Interviewer: What is the target?

Designer: A lytic transglycosylase domain-containing protein from Sinimarinibacterium sp. CAU 1509, paired here with a 68-residue minibinder. All structures and binding effects are predictions from modelled interfaces, not measurements.

Interviewer: The target's sequence is: MPVSGCAAMSTRRWVLSRLAGLVLSCWPVLPAHAGAIEDAATAAGVDPLVVRAIVITESRGHPWTVNVNGEPFFLASKADAVNLIRRIHYEPWMVRVVEPGKKPVRYFFRTEADATEATRELPKKSYSIRKIDDRMIDIGLMQINLHYHGDQMRSLDEAFSPSWNLSYGSKFLASLVARHGSVTTAIGYYNASTAARRAQYSAKVLSTYRRLKNRRS

The binder starts as: MKRWVRLPLDMSPSERLRLLMKLADRGINMDISSVGRAYDDGRMLPTYRRGDYLYVLVSEEVYDIIKS

Co-folded model of the target and the binder:
């Protein structure tokens, strides 16, 4: 997919005045990946704010994010994230426990029998048991799917790195823009297969995009 | 301060979950795999096996909860 013509357009927003004088003192926190996002998006020929909006939507900016069948895990390190993926391969039965007033907790078991035995004395409405579908594991800043894109990864260590993850995700977005002729449509296809879910996803990303654009202005 | 806690390698699935939920009630997201690896909020903890036991290096708080 050619992406020529898009590569030259994007970095001016980083040099736009963040000035209103007062703003410099009010925003001391710099995004951890701002330069890496800009570089990857520019190289792919897509709007860096769109890529950042996707990063926020997909991982909240956490590079060691693993989504397991819709359940997000935000790990403290790359090694921890890789270990979770290896653990899930070996212990694919997930028990999700929900207690009133508490965040859900997830536990992993090797077999259905073990998961069933573990929960036999829990209130029926307080948990669920499911086998993890290893086709539904997404990793890193842009949540690249292991099953569908794994042949493009030299290793999990590489695939989690911000440089590879952002580059791959940005190029994937660029290919969707080229295929569908619309950034809004491409954003939907980044995440979802049905028209309704694509529209929901696009709306979510574009809402974040507008917030980012207003903050920079 | 870290301490080594001794856990049976042969905990049943229900014994394991009961222990882990006791920790979760105190805000500690620990897990122990069937192959003797231990995790605190996804961070792998130092472990070793000796005999029929798994030894896990944990905080004093986790140690006290497990022993209570």
């Amino acid at each position: 997919m050619p992406v020529s013509g898009c590569a030259a357009m994007s970095t001016r927003r980083w040099v736009l005045s963040r000035l209103a004088g007062l703003v410099l003192s009010c925003w001391p926190v710099l995004p951890a990946h701002a330069g890496a996002i800009e570089d990857a998006a520019t190289a792919a020929g897509v709007d860096p704010l769109v890529v950042r909006a996707i990063v926020i939507t997909e991982s909240r900016g956490h590079p060691w994010t693993v989504n397991v069948n819709g359940e997000p895990f935000f790990l403290a390190s790359k090694a921890d994230a890789v270990n979770l993926i290896r653990r899930i391969h070996y212990e694919p039965w997930m028990v999700r426990v929900v207690e009133p007033g508490k965040k859900p907790v997830r536990y992993f078991f090797r077999t259905e029998a073990d998961a069933t035995e573990a929960t036999r004395e829990l209130p029926k409405k307080s948990y669920s048991i499911r086998k993890i579908d290893d086709r539904m594991i997404d990793i890193g800043l842009m949540q690249i799917n292991l099953h569908y894109h794994g042949d493009q990864m030299r290793s999990l260590d590489e695939a989690f790195s911000p440089s590879w993850n952002l580059s791959y995700g940005s190029k994937f977005l660029a290919s969707l823009v080229a295929r569908h002729g619309s950034v809004t449509t491409a954003i939907g296809y980044y995440n979802a297969s049905t028209a309704a879910r694509r529209a929901q996803y696009s709306a979510k990303v574009l809402s974040t995009y507008r917030r980012l654009k207003n903050r920079r202005s | 301060m870290k301490r080594w806690v001794r856990l049976p390698l042969d905990m049943s699935p229900s014994e394991r979950l009961r222990l882990l939920m006791k920790l979760a009630d105190r805000g500690i997201n620990m897990d122990i795999s069937s192959v003797g690896r231990a995790y605190d909020d996804g961070r792998m903890l130092p472990t070793y096996r000796r005999g029929d036991y798994l030894y896990v290096l944990v905080s004093e708080e986790v140690y006290d909860i497990i022993k209570s």

Where is the site?

Designer: It spans a target helix carrying D80, R87 and Y90, the adjoining E91, strand residues including V97 and Y107, and a second helix around E117 and A118.

Interviewer: Take L20E, S34A and R43Y. Binder L20 packs against target Y107, S34 hydrogen-bonds to E91, and R43 rests against D80. Is this variant predicted to be a stronger binder?

Designer: No, a much weaker one, with no reliable modelled pose. Putting charge against an aromatic ring and removing serine's hydroxyl could both hurt, but the three substitutions can't be separated.

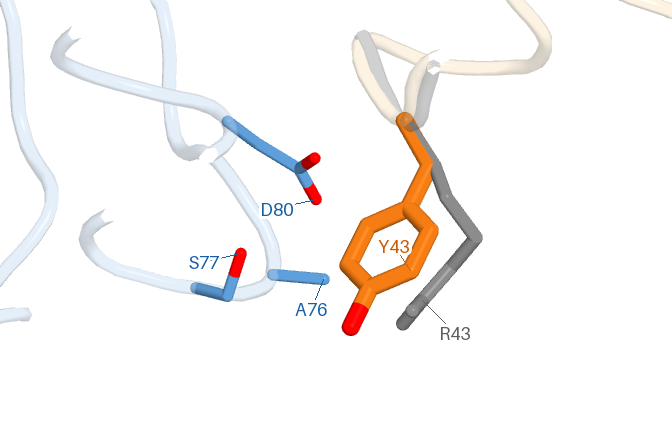
R43Y overlaid on the earlier pose near target S77 and D80, with the old side chain gray, the new one orange and target residues blue. Only one of the repeated predictions is pictured each time, with dashes for its possible hydrogen bonds; the description keeps to bonds found in a majority of the models.

Interviewer: Binder D31 forms a salt bridge with target R87 and touches Y107. Would D31S with S34V give the target a stronger predicted partner?

Designer: No, a far weaker one, and its placement is uncertain. Serine lacks the charge to pair with R87, and valine has no hydroxyl for E91, so two polar links are probably compromised.

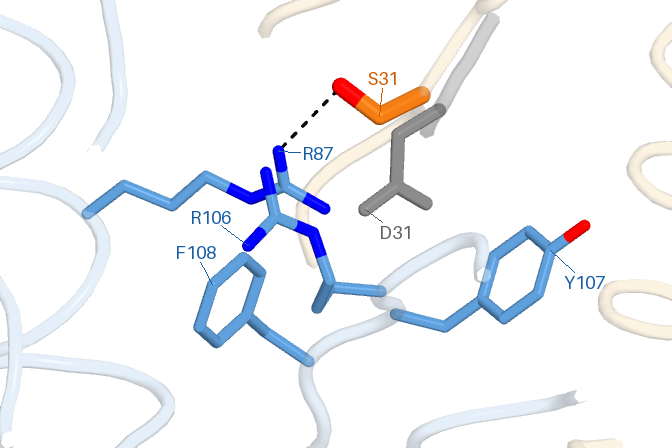
D31S beside target R87, Y107 and F108.

Interviewer: Binder S12, in a loop, only grazes target E117. Does S12M, together with S34N at the E91 contact, reduce predicted binding?

Designer: Yes, sharply, and no trustworthy pose emerges. Asparagine can hydrogen-bond, but perhaps not with serine's geometry. The longer methionine could also be responsible.

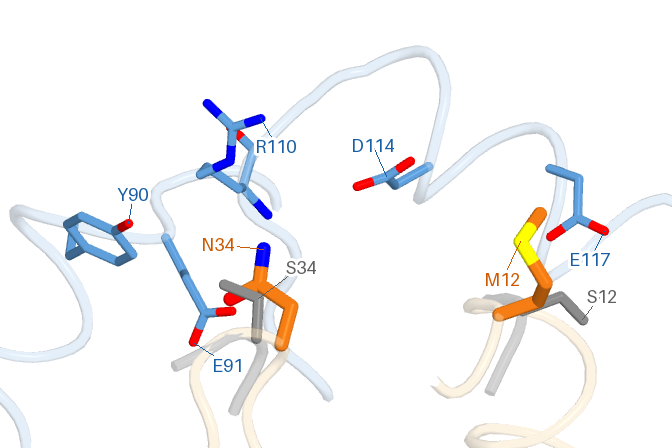
S34N and S12M overlaid on the earlier pose near target E91, R110 and E117.

Interviewer: In the binder's first helix, P13 nestles against target D114, E117 and A118, while S14 hydrogen-bonds to E117. With P13K and S14T, does the modelled binder hold more tightly?

Designer: No, predicted binding is much weaker, without a dependable pose. Lysine might seem suited to that acidic patch, but the fit may require compact proline and unbranched serine.

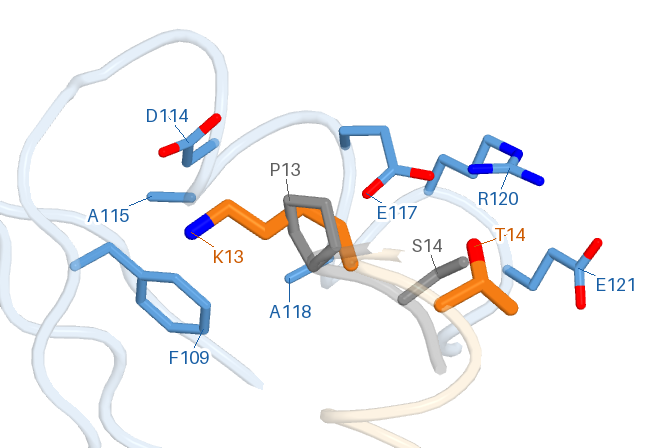
P13K and S14T overlaid on the earlier pose near target D114, E117 and A118.

Interviewer: Binder loop residue M44 brushes target D80 and N83, much as S12 brushes E117. Do S12T and M44L improve predicted binding, or are they a liability?

Designer: They improve it, and this becomes the working design. Both new residues make the same faint contacts, so those don't explain the gain.

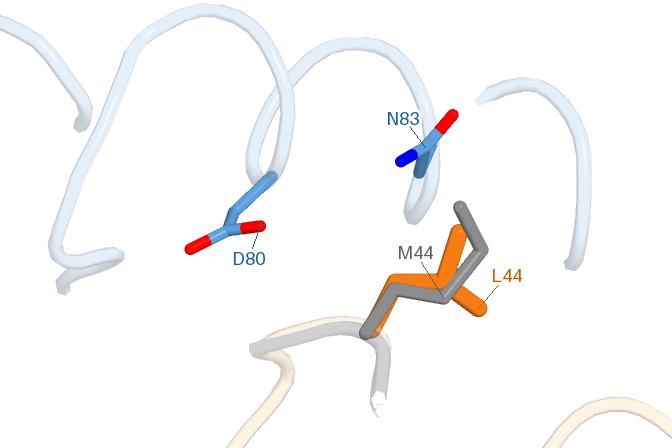
M44L beside target D80 and N83.

Interviewer: Next are S14A and S33A. Binder S14 hydrogen-bonds to target E117, and strand residue S33 skims R87 and E91. Is this a stronger predicted binder?

Designer: No, it's far weaker. A14 loses both hydrogen bonds to E117, and binder D31 loses one it makes to the backbone of target F108. A33 packs against R87 and binder R43 gains a salt bridge with D80, but these apparently can't compensate.

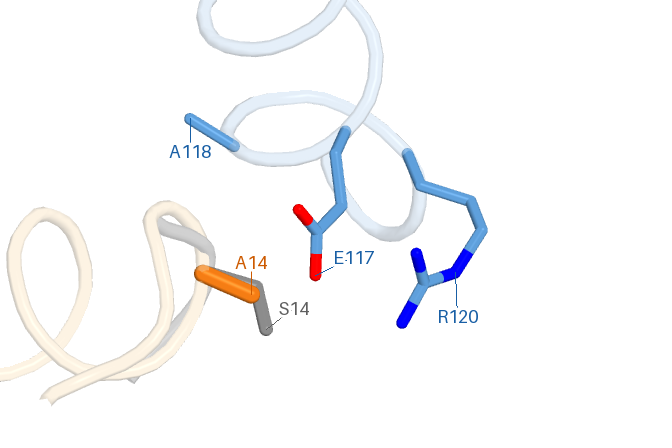
S14A beside target E117, A118 and R120.

Interviewer: Binder Y39 lies against target R87, and L44 is at the fringe of D80 and N83. Could Y39W with L44R make a stronger partner in the predictions?

Designer: No, a much weaker one. Tryptophan still meets R87, and arginine gains no salt bridge with D80. The contacts hardly change, leaving the drop unexplained.

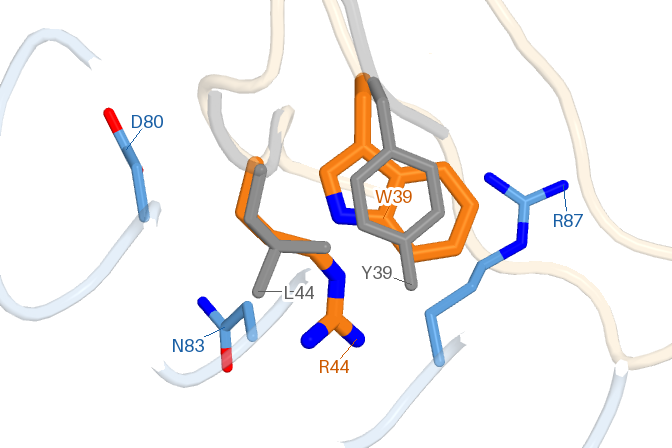
Y39W and L44R beside target D80, N83 and R87.

Interviewer: Binder M30 just reaches target Y107 from a strand, and R43 rests on D80. Do M30I and R43P reduce computed binding?

Designer: Yes, greatly, and the pose becomes unreliable. Proline removes a positive charge near D80 and constrains the loop, though isoleucine's branching might also disturb the strand.

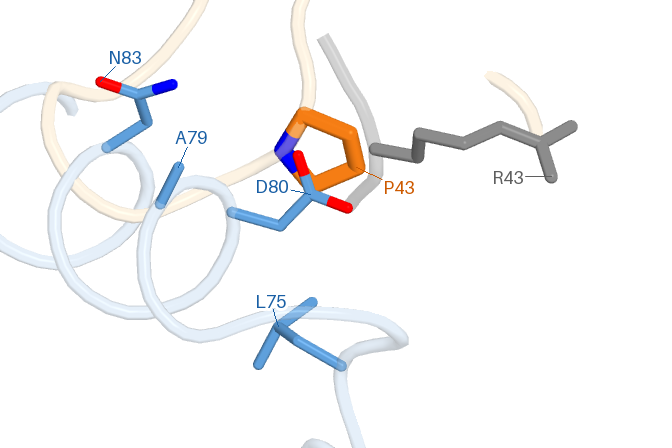
R43P overlaid on the earlier pose near target L75, D80 and N83.

Interviewer: Binder T12 grazes target E117, while D31 engages R87, Y107 and the F108 backbone. Is a variant with T12N and D31V expected to bind more tightly?

Designer: No, far more weakly, with no convincing placement. Valine's side chain can form neither a salt bridge nor a hydrogen bond, which makes it the likelier culprit.

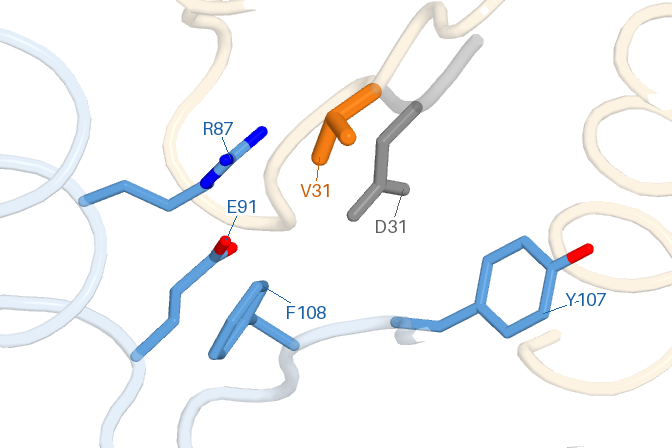
D31V beside target R87, Y107 and F108.

Interviewer: Binder S33 lightly touches target R87 and E91, and L44 touches D80 and N83 just as lightly. Are S33E and L44I a predicted improvement or a liability?

Designer: A serious liability. E33 packs against R87 and E91, but brings its negative charge close to E91's, which probably repels it. I44 brushes only N83, and binder S14 loses its backbone hydrogen bond to E117.

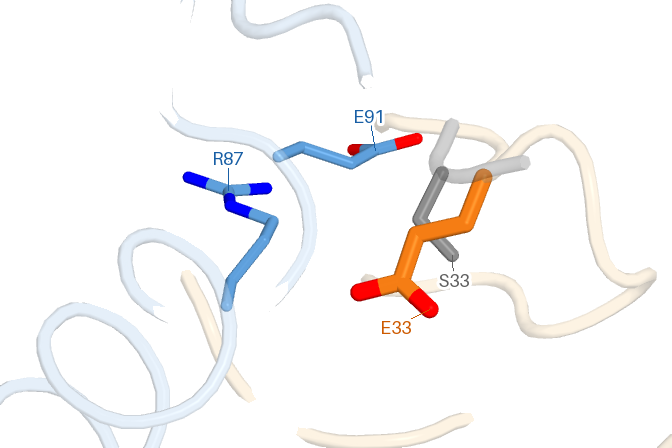
S33E beside target R87 and E91.

Interviewer: Consider R16K, V35N and T47V. Binder R16 packs against target F109, while V35 and T47 have no lasting target contact in the working design. Is this a stronger binder in the model?

Designer: Yes, stronger, and all three are carried forward. K16 only skims F109, N35 settles against Y90, and V47 makes no steady contact. Binder D31 also gains packing against R87. The added packing may help, but no single substitution can take the credit.

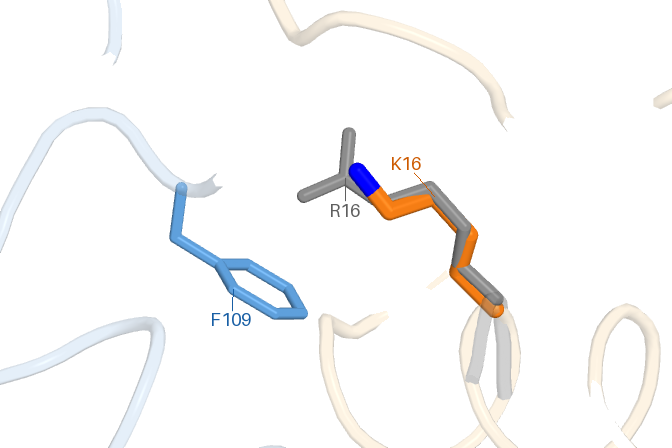
R16K beside target F109.

Interviewer: On the binder helix, A24 grazes target V105 and Y107, and D25 pairs with K102 while sitting near the like-charged E99. Would A24E with D25Y yield a stronger predicted partner?

Designer: No, a far weaker one. E24 packs against V105, but Y25 gives up the salt bridge. Binder M21 also leaves V97, and D31 loses Y107 and F108. Those losses probably outweigh any relief from repulsion at E99.

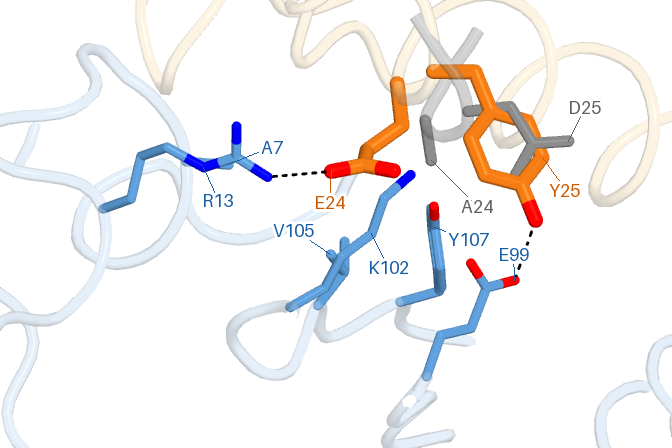
A24E and D25Y beside target E99, K102, V105 and Y107.

Interviewer: What about A24P with S34D, replacing that lightly touching alanine and the serine bonded to target E91? Do they reduce predicted binding?

Designer: Yes, by a lot. P24 has no steady contact and may distort the helix. D34 keeps the backbone hydrogen bond to E91 and gains a salt bridge with R110, but loses the side-chain hydrogen bond and sits near acidic E91 and D114. A new salt bridge may be worth little among like charges.

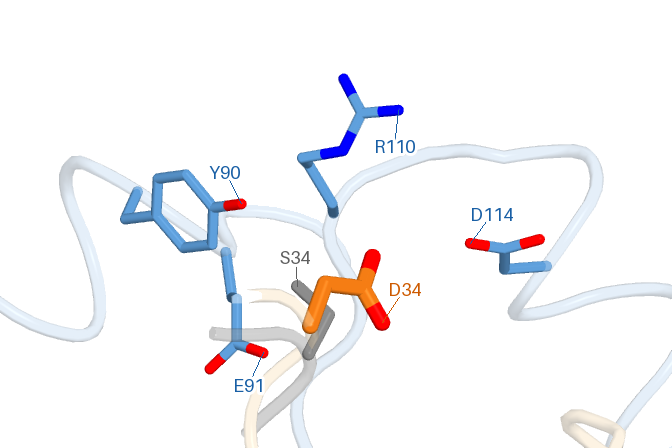
S34D beside target E91, R110 and D114.

Interviewer: D25E and D31S change the binder aspartates paired with target K102 and R87. Does this variant bind more tightly in the predictions?

Designer: No, binding is much weaker. E25 keeps the charge but has no stable contact, suggesting that length matters. S31 hydrogen-bonds to R87 but loses the salt bridge and the contacts with Y107 and F108. Binder M21 loses V97 too.

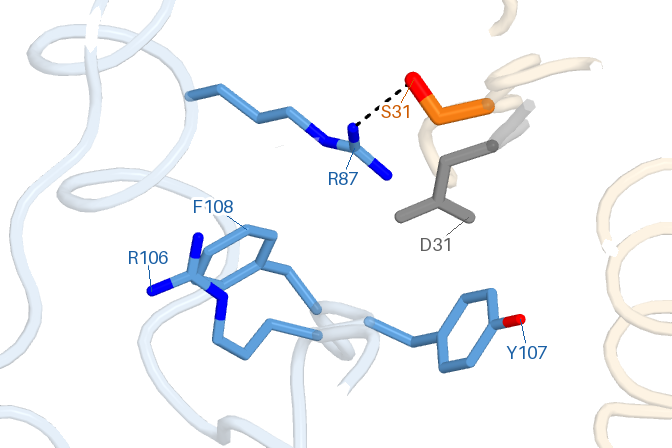
D31S beside target R87, Y107 and F108.

Interviewer: Binder L17 sits against target Y107, A118 and T119, A24 skims V105 and Y107, and S34 bonds to E91. Do L17E, A24V and S34Q improve modelled binding, or are they a liability?

Designer: They're a major liability. The binder adopts a different pose, where none of the three keeps a steady target contact. Placing a charge in leucine's largely nonpolar niche is a plausible cause, though it isn't isolated.

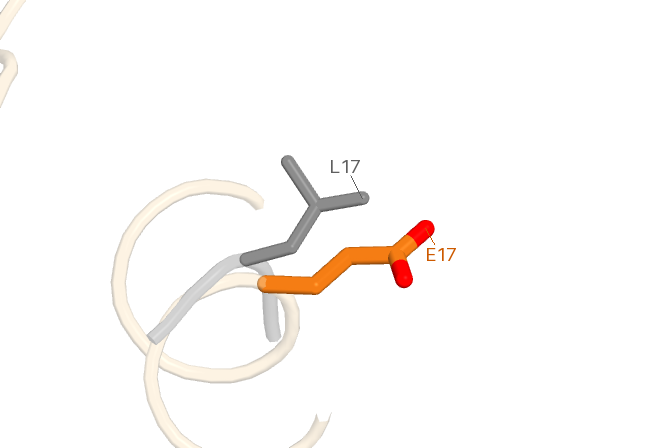
L17E with the previous binder overlaid on the variant's pose, where no target residue is near enough to be drawn.

Interviewer: Binder M21 packs against target V97, Y107 and L122, while strand residue R37 has no lasting target contact. Do M21L and R37E make a stronger predicted binder?

Designer: Yes, and both join the working design. L21 keeps the same three partners, E37 makes no steady contact, and binder D31 loses its packing against R87. Less flexible leucine may suit this hydrophobic patch, or the charge reversal may help indirectly. The contacts don't settle it.

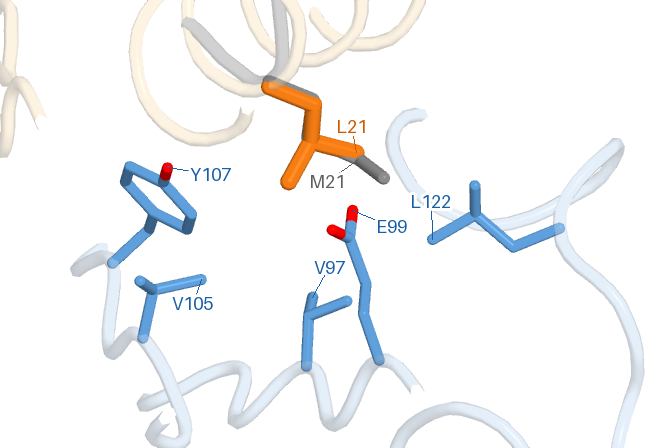
M21L beside target V97, Y107 and L122.

Interviewer: Binder R18 forms a salt bridge with target E121, and M30 grazes Y107. Would R18K with M30L give the target a stronger predicted partner?

Designer: No, a roughly equivalent one, so the working design stands. K18 keeps the salt bridge and L30 the light touch, consistent with each preserving the original chemistry.

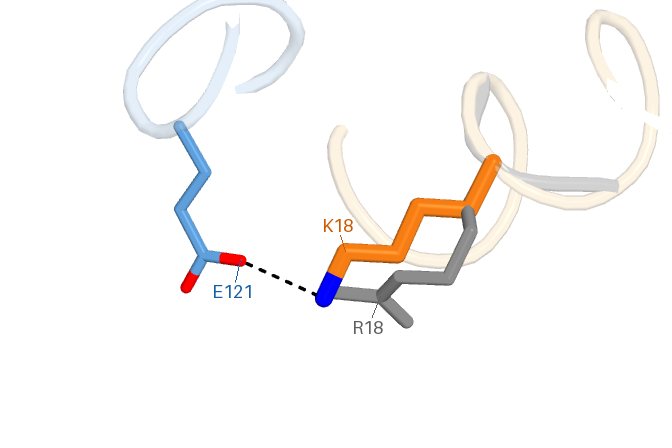
R18K beside target E121.

Interviewer: Which design comes out best overall?

Designer: The one carrying S12T, R16K, M21L, V35N, R37E, M44L and T47V. It is predicted to bind far better than the start, with a confidently modelled interface. Its sequence is: MKRWVRLPLDMTPSEKLRLLLKLADRGINMDISSNGEAYDDGRLLPVYRRGDYLYVLVSEEVYDIIKS

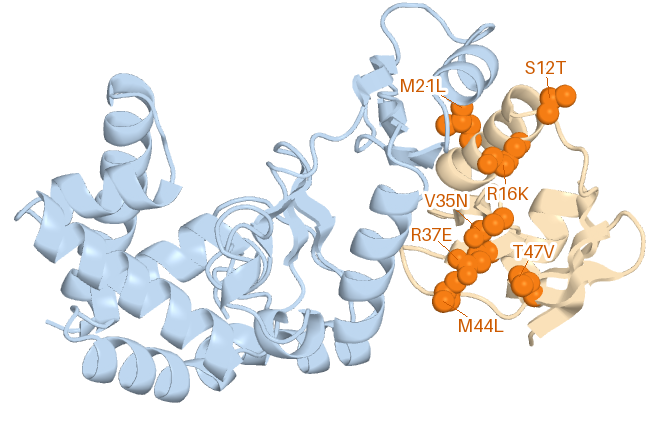
The whole final complex, with the target pale blue, the binder pale orange and side chains that differ from the start as orange spheres.

Interviewer: What does this target want from a binder?

Designer: The predictions favor hydrophobic side chains at binder positions 17, 20 and 21, gathered around target Y107, with compact P13 and S14 against the E117 helix. They favor aspartate at 31 for R87 and F108, aspartate at 25 for K102, serine at 34 for E91, and arginine or lysine at 18 for E121. Binder N35, Y39 and R43 add packing against Y90, R87 and D80.

They disfavor charges among those leucines, acids beside target E91, new prolines at 24 or 43, and replacing the serines at 14 and 34 or either paired aspartate. Because the substitutions come in groups, each individual preference is an inference, but every predicted gain leaves the main hydrogen bonds and salt bridges in place.